Tuning a nanobody against phosphoglycerate mutase

The target is phosphoglycerate mutase from Flavobacterium: MTITSAQDTYTTIYLIRHAEKADTSADTHLSEAGKERAVRWMEYLVANRIQAIYTTPYNRTRETAQPLADALNMKPIEYSPRDMDLAAIIKKHENSAVLIVGHSNTIPGYINRLTGKDEYSDIPEDEFGRLYMVNVENGKVIDIQIEEL

The starting nanobody is: QVQLQESGGGLVQAGGSLRLSCAASGSLSNVLIMGWYRQAPGKEREFVAGITSDGRTFYADSVKGRFTISRDNAKNTVYLQMNSLKPEDTAVYYCAVLKDAGGSSRYGIGRTERYWGQGTQVTVSS

Predicted structure:
């Protein structure tokens, strides 16, 4: 057993795409199906001790997070999709869990940049139930799991 | 496991009120949320209101300000006070309990278990 130091840390990052859209407008809201999926995300994630929720500044990502945010009594933190750096998130949230809600063409890229591998392609346009779980110990990714809701 | 018994449904005139009750029994350790869902004819089941184990409440936008969820911890019973009822509130109302199932698939991930009651019909006439 290794004696832990002040720098031994463990972080879990949950990443999901926003739920189903009502239409193709630039800042569309969730559809009826999307609102129901947002509730299913709350039901699925509420037991996972999430300490922070991050959304992009769009209705669809905010609304996807809102049921969980309400259940946890949290105000989501806004981030710019261009500026997201998972390594910085890990440092800010040592020994905790966070949820990142983003887009089909951003979420996989954040993970690839963290690992330095070109492993994950864009999320298929009709896929809204995918959960990426990234487990990080002492700044290094030790496991990545994908689950379908 | 968990058994849920709803009561209080019925026929009510628009603008009226009803109070639903849900008595929970069985294995009630690790309950995270008790709540209400509803399903109208031809629609998917939708969330209505929830109350956390520490007493915080939250509501679907469509019912906020009209419905109030509350809990009697001694009786393991949750209530839904429905005021200013509208015809679109017509649905079967289901009590639900979400529990932390314990265990994990890896690295401490918690899982939820969801339990449903049999439902109680609420019909709002114009």
């Amino acid at each position: 057993m290794t004696i832990t130091s002040a720098q031994d840390t463990y972080t879990t990052i949950y990443l999901i795409r926003h739920a189903e859209k009502a239409d193709t407008s630039a800042d569309t809201h969730l559809s009826e199906a999307g609102k129901e999926r947002a509730v299913r995300w709350m039901e699925y994630l509420v037991a996972n001790r999430i300490q922070a929720i991050y959304t992009t500044p769009y209705n669809r990502t905010r609304e996807t997070a809102q049921p969980l945010a309400d259940a946890l009594n949290m105000k989501p933190i806004e981030y710019s999709p261009r500026d997201m750096d998972l390594a910085a998130i890990i440092k800010k949230h040592e020994n905790s869990a966070v949820l990142i809600v983003g887009h089909s063409n951003t979420i996989p890229g954040y993970i690839n940049r963290l690992t330095g591998k070109d492993e994950y392609s864009d999320i298929p346009e009709d896929e809204f139930g995918r959960l990426y779980m990234v487990n990080v110990e002492n700044g290094k990714v030790i496991d990545i799991q994908i689950e379908e809701l | 496991q968990v058994q849920l018994q709803e009561s209080g449904g019925g026929l009510v005139q628009a603008g009226g009120s009803l109070r639903l009750s849900c008595a929970a029994s069985g294995s009630l350790s690790n309950v995270l949320i008790m709540g209400w869902y509803r399903q109208a004819p031809g629609k998917e089941r939708e969330f209505v209101a929830g109350i956390t184990s520490d007493g915080r409440t939250f509501y679907a936008d469509s019912v906020k300000g009209r419905f109030t969820i509350s809990r009697d911890n001694a009786k393991n019973t949750v209530y839904l006070q429905m005021n200013s009822l509208k015809p679109e509130d017509t649905a079967v109302y289901y009590c639900a309990v979400l529990k932390d199932a314990g265990g994990s698939s890896r690295y401490g991930i918690g899982r939820t278990e969801r339990y449903w009651g049999q439902g109680t019909q609420v019909t709002v006439s114009s």

All structures and binding changes here are computed rather than measured, with each outcome reflecting how a structure prediction model scores that variant's interface.

What happens when the nanobody's CDR3 loop takes two substitutions, arginine 106 to leucine and glycine 110 to threonine? The variant scores above the starting design and becomes the baseline. Position 106 has no steady hold on the target before or after. Thr110 keeps glycine's backbone hydrogen bond to target Asn48 and adds packing against target Ala47, while binder Ile109 now meets Asn48. That points to threonine, though this variant cannot separate the two effects.

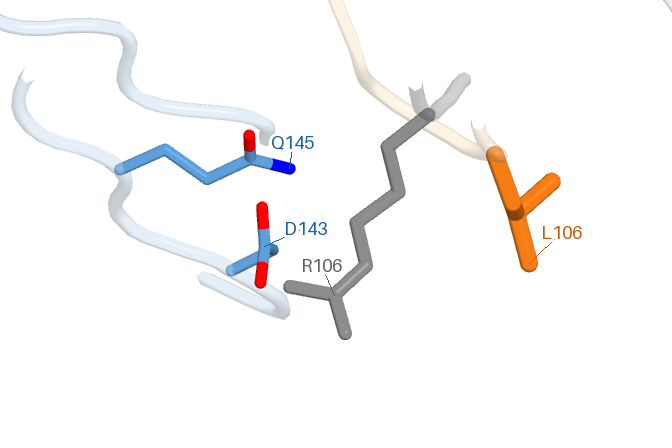
Arginine 106 to leucine near target Asp143 and Gln145, with the old side chain gray, the new one orange and target residues blue. Each close-up shows one of several predicted models, with close polar atoms joined by dashes; the text goes by what most predictions agree on, which may be fewer bonds.

How does tyrosine 107 to arginine, in the same loop, fare? It scores below the baseline and is dropped. Tyrosine lies against target Tyr10, Asn135, Ile142 and Asp143, with a backbone hydrogen bond to Asn135. Arginine makes only a backbone hydrogen bond to Tyr10, suggesting that this patch prefers a broad ring to a flexible, charged chain.

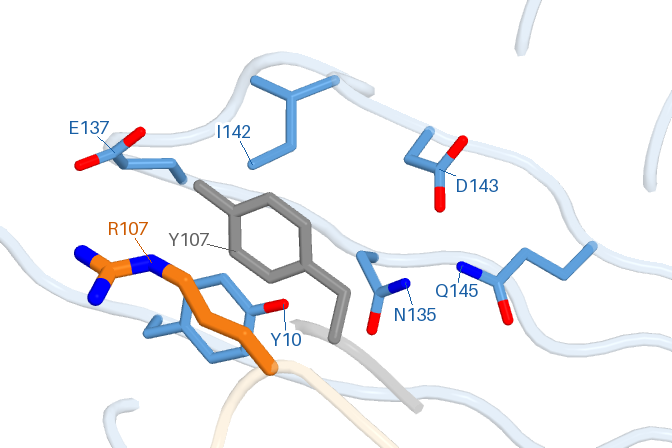
Tyrosine 107 to arginine, with target Tyr10, Asn135, Ile142 and Asp143.

Over in CDR2, what does phenylalanine 58 to glutamine do? It is predicted to destabilize the complex severely. Phenylalanine rests on Asp70 and Ala71 in a target helix. Glutamine keeps Asp70 and hydrogen bonds to the backbone of target Pro67, but loses Ala71. New polar contacts elsewhere, including a salt bridge from binder Asp61 to target Lys35, apparently cannot replace the nonpolar packing.

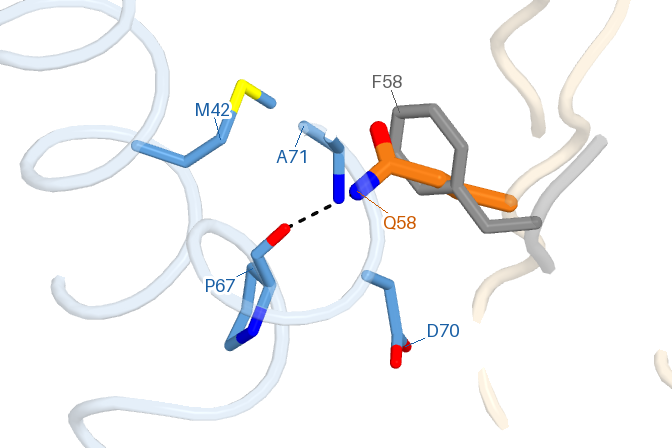
Phenylalanine 58 to glutamine, beside target Pro67, Asp70 and Ala71.

And phenylalanine 58 to asparagine, a shorter amide? This variant scores far below the baseline. The model cannot place the nanobody with confidence, so there are no new contacts to interpret, but the result fits a preference for nonpolar side chains here.

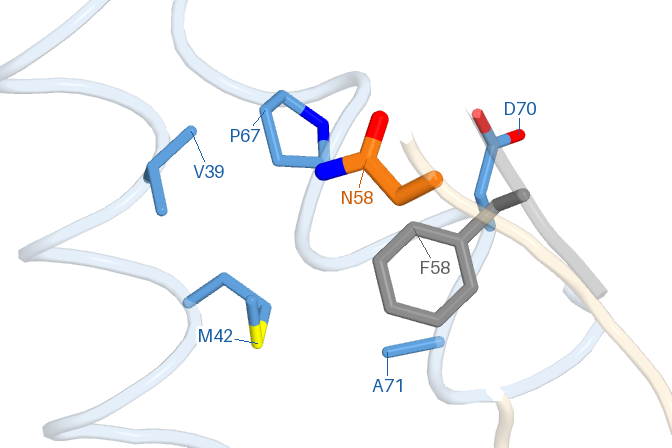
Phenylalanine 58 to asparagine, with target Met42, Pro67, Asp70 and Ala71.

What comes of changing arginine 111 to leucine in CDR3? The substitution is predicted to be harmful, so arginine stays. It forms a salt bridge with target Glu147 and a hydrogen bond to target Tyr44, neither of which a hydrocarbon side chain can make. Leucine finds no steady partner, and binder Tyr107 also loses its packing against target Asn135.

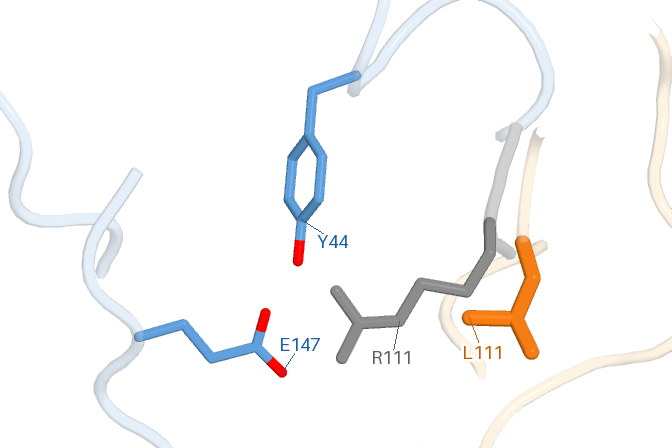
Arginine 111 to leucine, near target Tyr44 and Glu147.

How about phenylalanine 58 to valine? This is predicted to stabilize the complex, and it joins the baseline. Valine keeps target Asp70 and Ala71 and also reaches Met42 and Pro67. Elsewhere, binder Leu32 meets target Val46, binder Arg56 packs against Ala71, and binder Asp61 forms a salt bridge with target Lys35. A compact, branched side chain may let the two surfaces settle closer than the ring allows.

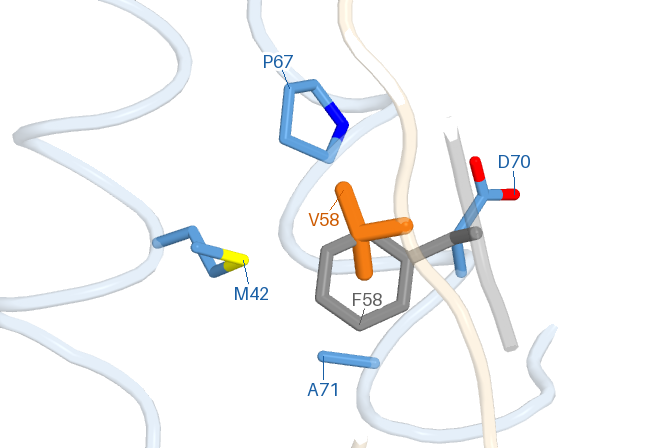
Phenylalanine 58 to valine, among target Met42, Pro67, Asp70 and Ala71.

Nearby in CDR2, what is the effect of arginine 56 to isoleucine? The variant is expected to be a weaker binder and is set aside. Both side chains touch target Ala71 and Asn73, but with isoleucine, binder Val58 loses target Pro67. The cost may lie in how the neighboring residue is seated.

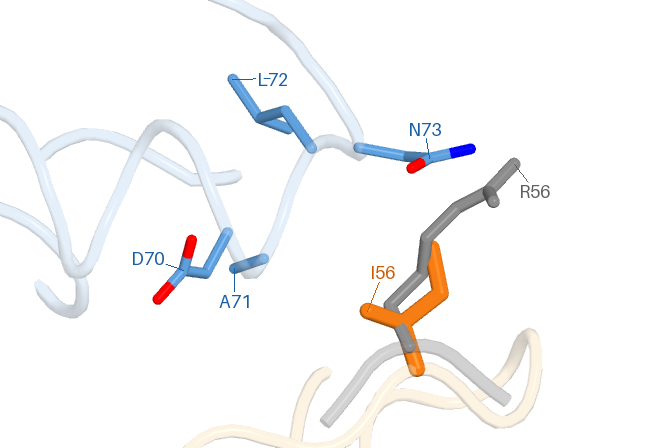
Arginine 56 to isoleucine, alongside target Ala71 and Asn73.

What does leucine 98 to arginine do at the base of CDR3? It scores far below the baseline. Arginine retains leucine's packing against target Glu43 and even adds a salt bridge to it, while binder Leu32 loses target Val46. Binder Arg114 already pairs with Glu43 in the starting design, so another long, positive side chain may crowd the site for little gain.

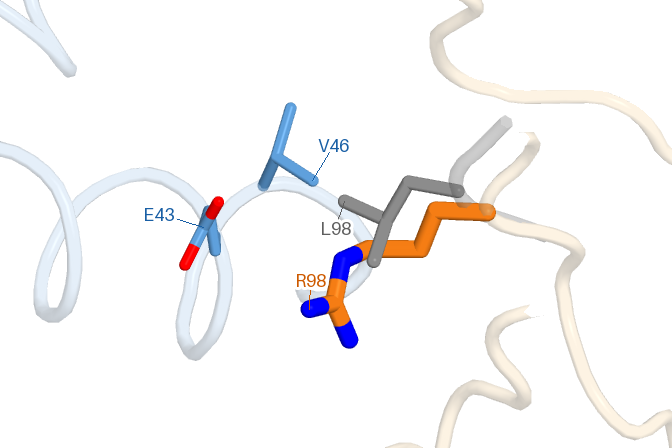
Leucine 98 to arginine, with target Glu43 and Val46.

How does the complex respond to threonine 110 to tyrosine? The substitution is predicted to destabilize it and is not kept. Tyrosine preserves the packing against target Ala47 and the backbone hydrogen bond to target Asn48, and it also leans on Asn48. These contacts do not explain the decline.

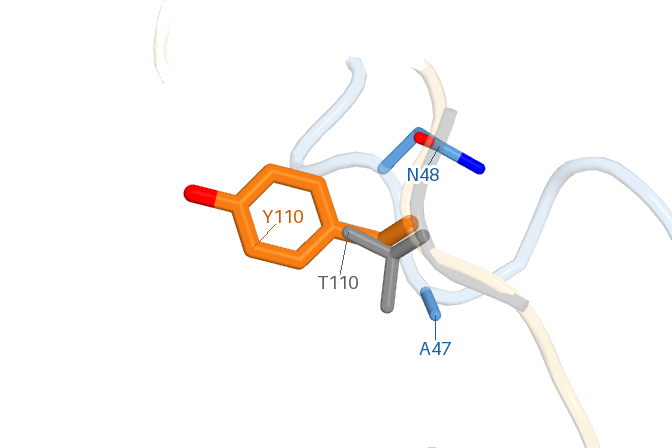
Threonine 110 to tyrosine, next to target Ala47 and Asn48.

What about arginine 111 to tryptophan? This variant is expected to be a much weaker binder. Arginine's links to target Tyr44 and Glu147 disappear, and the nanobody docks differently, with tryptophan against target Lys35, Ala38, Val39 and Pro67. Those contacts belong to another pose, so they should not be read as additions to the existing interface.

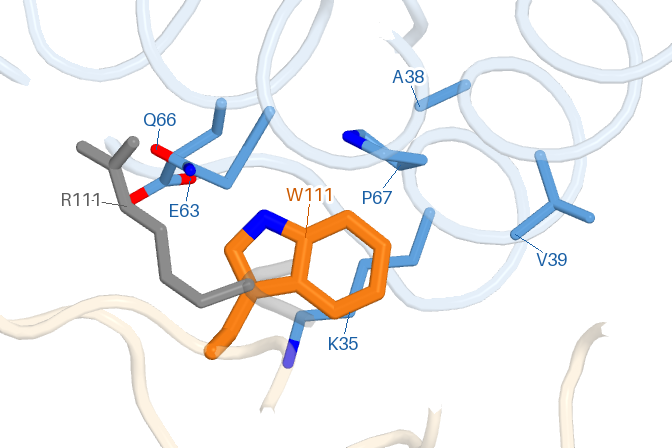
Arginine 111 to tryptophan, with the old binder laid onto the new pose near target Lys35, Ala38, Val39 and Pro67.

Does tyrosine 107 to phenylalanine make a difference? It is predicted to be harmless, scoring about level with the baseline, which keeps tyrosine. Either residue packs against target Tyr10, Asn135 and Ile142 and makes the backbone hydrogen bond to Asn135. Taken with the arginine variant, this suggests that the ring matters and the hydroxyl is dispensable.

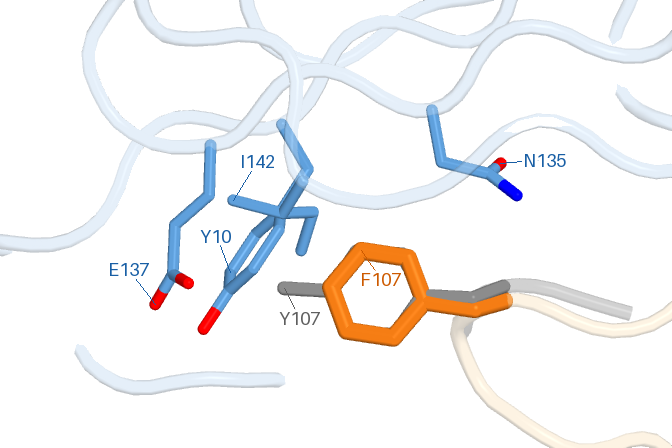
Tyrosine 107 to phenylalanine, beside target Tyr10, Asn135 and Ile142.

What if the starting residue is restored by changing threonine 110 to glycine? The variant scores far below the baseline. The backbone hydrogen bond to target Asn48 survives, but packing against target Ala47 goes. Binder Leu32 also loses target Val46, and binder Tyr107 and Arg111 lose their hydrogen bonds to target Asn135 and Tyr44, respectively. With Leu106 still present, this isolates the value of threonine, which may steady a loop that glycine leaves too flexible.

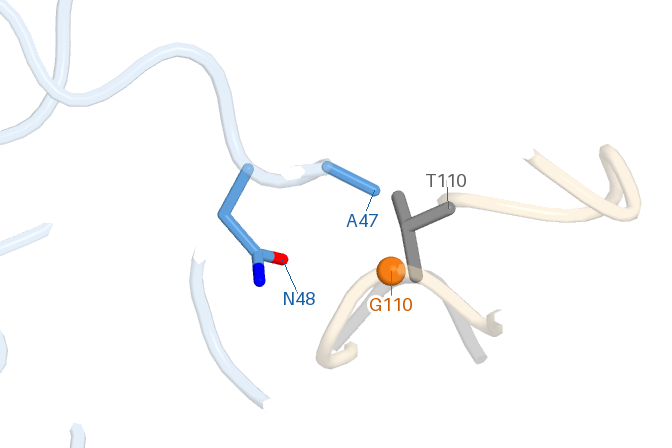
Threonine 110 to glycine, with target Ala47 and Asn48.

Back in CDR2, how does valine 58 to tryptophan fare? It is predicted to be very harmful. Despite its size, tryptophan touches less of the target, keeping Asp70 and Ala71 but losing Met42 and Pro67. Binder Leu32, Ile33 and Thr52 lose packing too, as though the bulky ring props the surfaces apart.

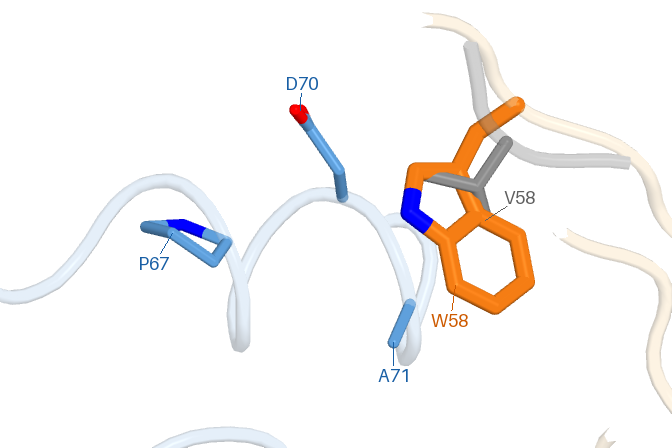
Valine 58 to tryptophan, with the old binder overlaid on the new pose by target Pro67, Asp70 and Ala71.

And valine 58 to tyrosine? The result is expected to be a far weaker binder. Tyrosine holds target Met42 and Ala71 but gives up Pro67 and Asp70, while binder Arg56 gains a hydrogen bond to the Ala71 backbone. Like the other aromatic residues, it seems to fit this spot less well than valine.

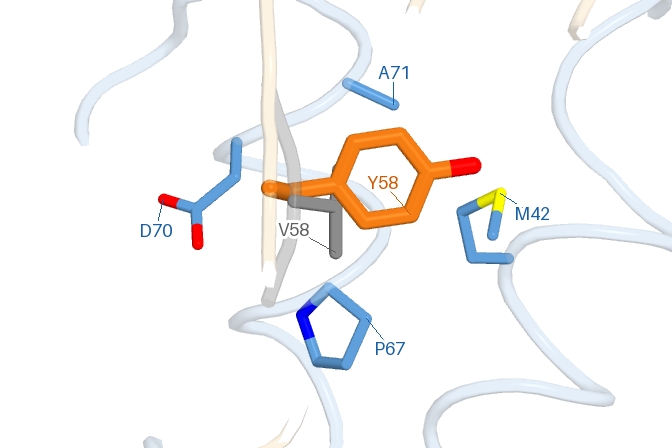
Valine 58 to tyrosine, among target Met42, Pro67, Asp70 and Ala71.

What does going smaller, valine 58 to alanine, do? It scores far below the baseline, so valine stays. No reliable pose emerges to compare with valine's contacts. Plausibly, a lone methyl group is too little to fill the space.

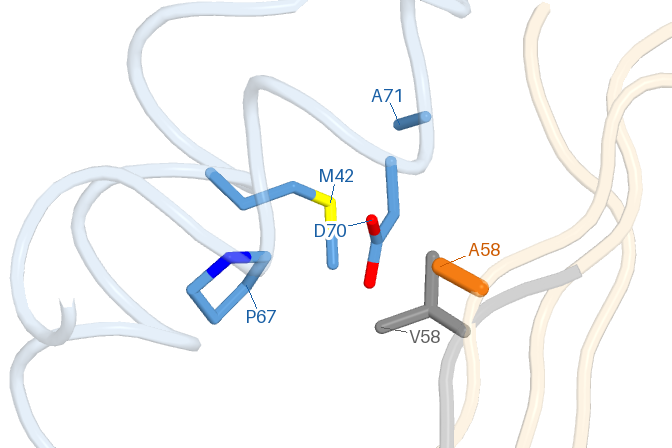
Valine 58 to alanine, near target Met42, Pro67, Asp70 and Ala71.

What happens when arginine 56 to lysine is paired with leucine 98 to arginine? Together they are predicted to destabilize the complex greatly, and neither is kept. Lys56 retains the contacts with target Ala71 and Asn73, and Arg98 again adds a salt bridge to target Glu43. Binder Leu32 loses target Val46, and binder Tyr107 loses its backbone hydrogen bond to target Asn135. Arg98 alone produces a large drop, so lysine's share is unknown.

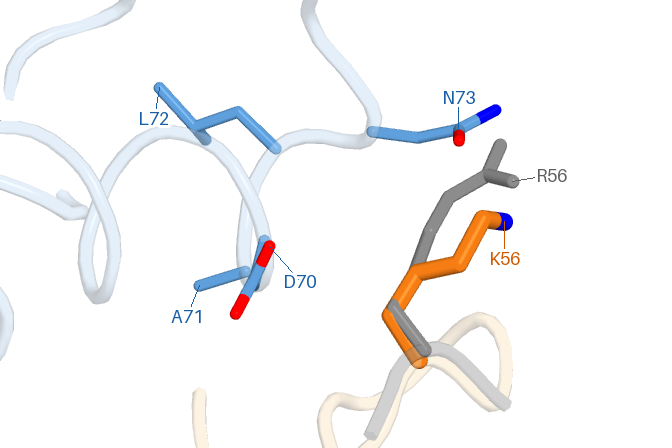
Arginine 56 to lysine, alongside target Ala71 and Asn73.

How does threonine 57 to proline play out in CDR2? It is predicted to be helpful and enters the baseline. Both residues only graze target Asp70, and the contact gained lies in CDR3, where binder Thr110 hydrogen bonds to the backbone of target Ala47. Local contacts do not explain the improvement, although proline may stiffen the backbone between binder Arg56 and Val58.

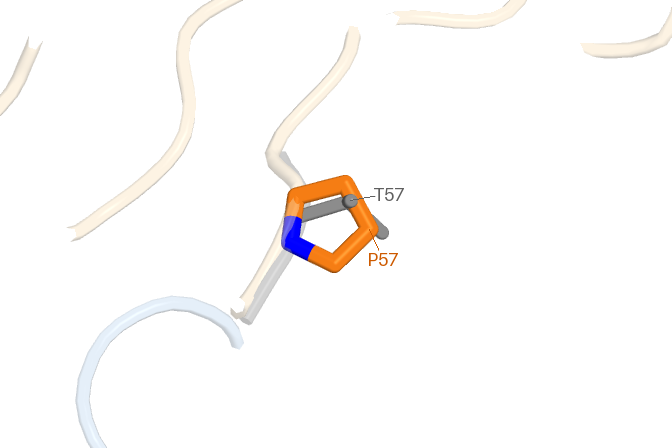
Threonine 57 to proline, with no target residue near enough to draw.

With Pro57 in place, what does threonine 110 to glycine do? It again scores far below the baseline. Only the backbone hydrogen bond to target Asn48 remains at this position, as the Ala47 contacts and the side-chain hydrogen bond to Asn48 vanish. Binder Leu32, Arg56 and Val58 lose target Val46, Ala71 and Met42, respectively, suggesting that threonine helps seat the other loops too.

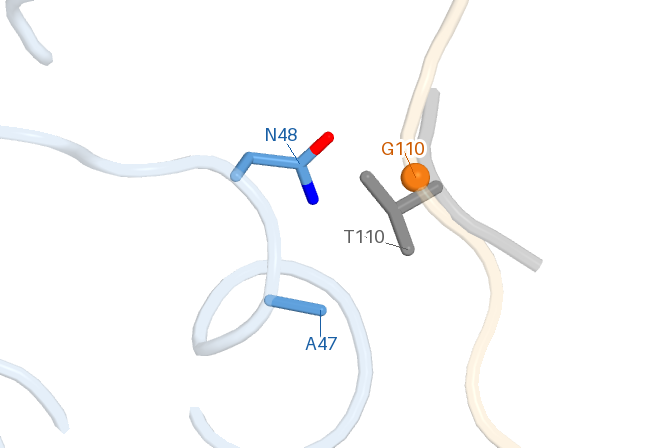
Threonine 110 to glycine, beside target Ala47 and Asn48.

The best design carries arginine 106 to leucine, glycine 110 to threonine, phenylalanine 58 to valine and threonine 57 to proline. It scores far above the starting nanobody, and its interface is confidently predicted.

Its sequence is: QVQLQESGGGLVQAGGSLRLSCAASGSLSNVLIMGWYRQAPGKEREFVAGITSDGRPVYADSVKGRFTISRDNAKNTVYLQMNSLKPEDTAVYYCAVLKDAGGSSLYGITRTERYWGQGTQVTVSS

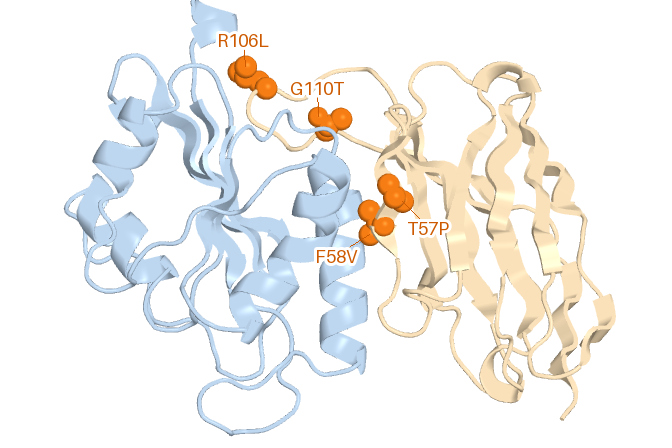
The whole final complex, with the target pale blue, the nanobody pale orange and side chains that differ from the start as orange spheres.

So what does this target want from a binder? In CDR2, the predictions favor a compact, branched, nonpolar side chain at position 58, where valine fits against target Met42, Pro67, Asp70 and Ala71. Aromatic rings, amides and alanine all fare worse. Beside it, they prefer proline to threonine at 57 and arginine to isoleucine at 56.

In CDR3, the predictions favor threonine at 110 for packing and hydrogen bonding with target Ala47 and Asn48, an aromatic ring at 107 against target Tyr10, Asn135 and Ile142, and leucine at 98 beside target Glu43. Arginine is preferred at 111, although its links to target Tyr44 and Glu147 are not among the final model's contacts. Leu106 is carried along without evidence of its own benefit.

The substitutions to avoid in that loop are glycine or tyrosine at 110, arginine at 98 or 107, and leucine or tryptophan at 111. Across these predictions, an added salt bridge or hydrogen bond is a poor trade when it comes with lost packing.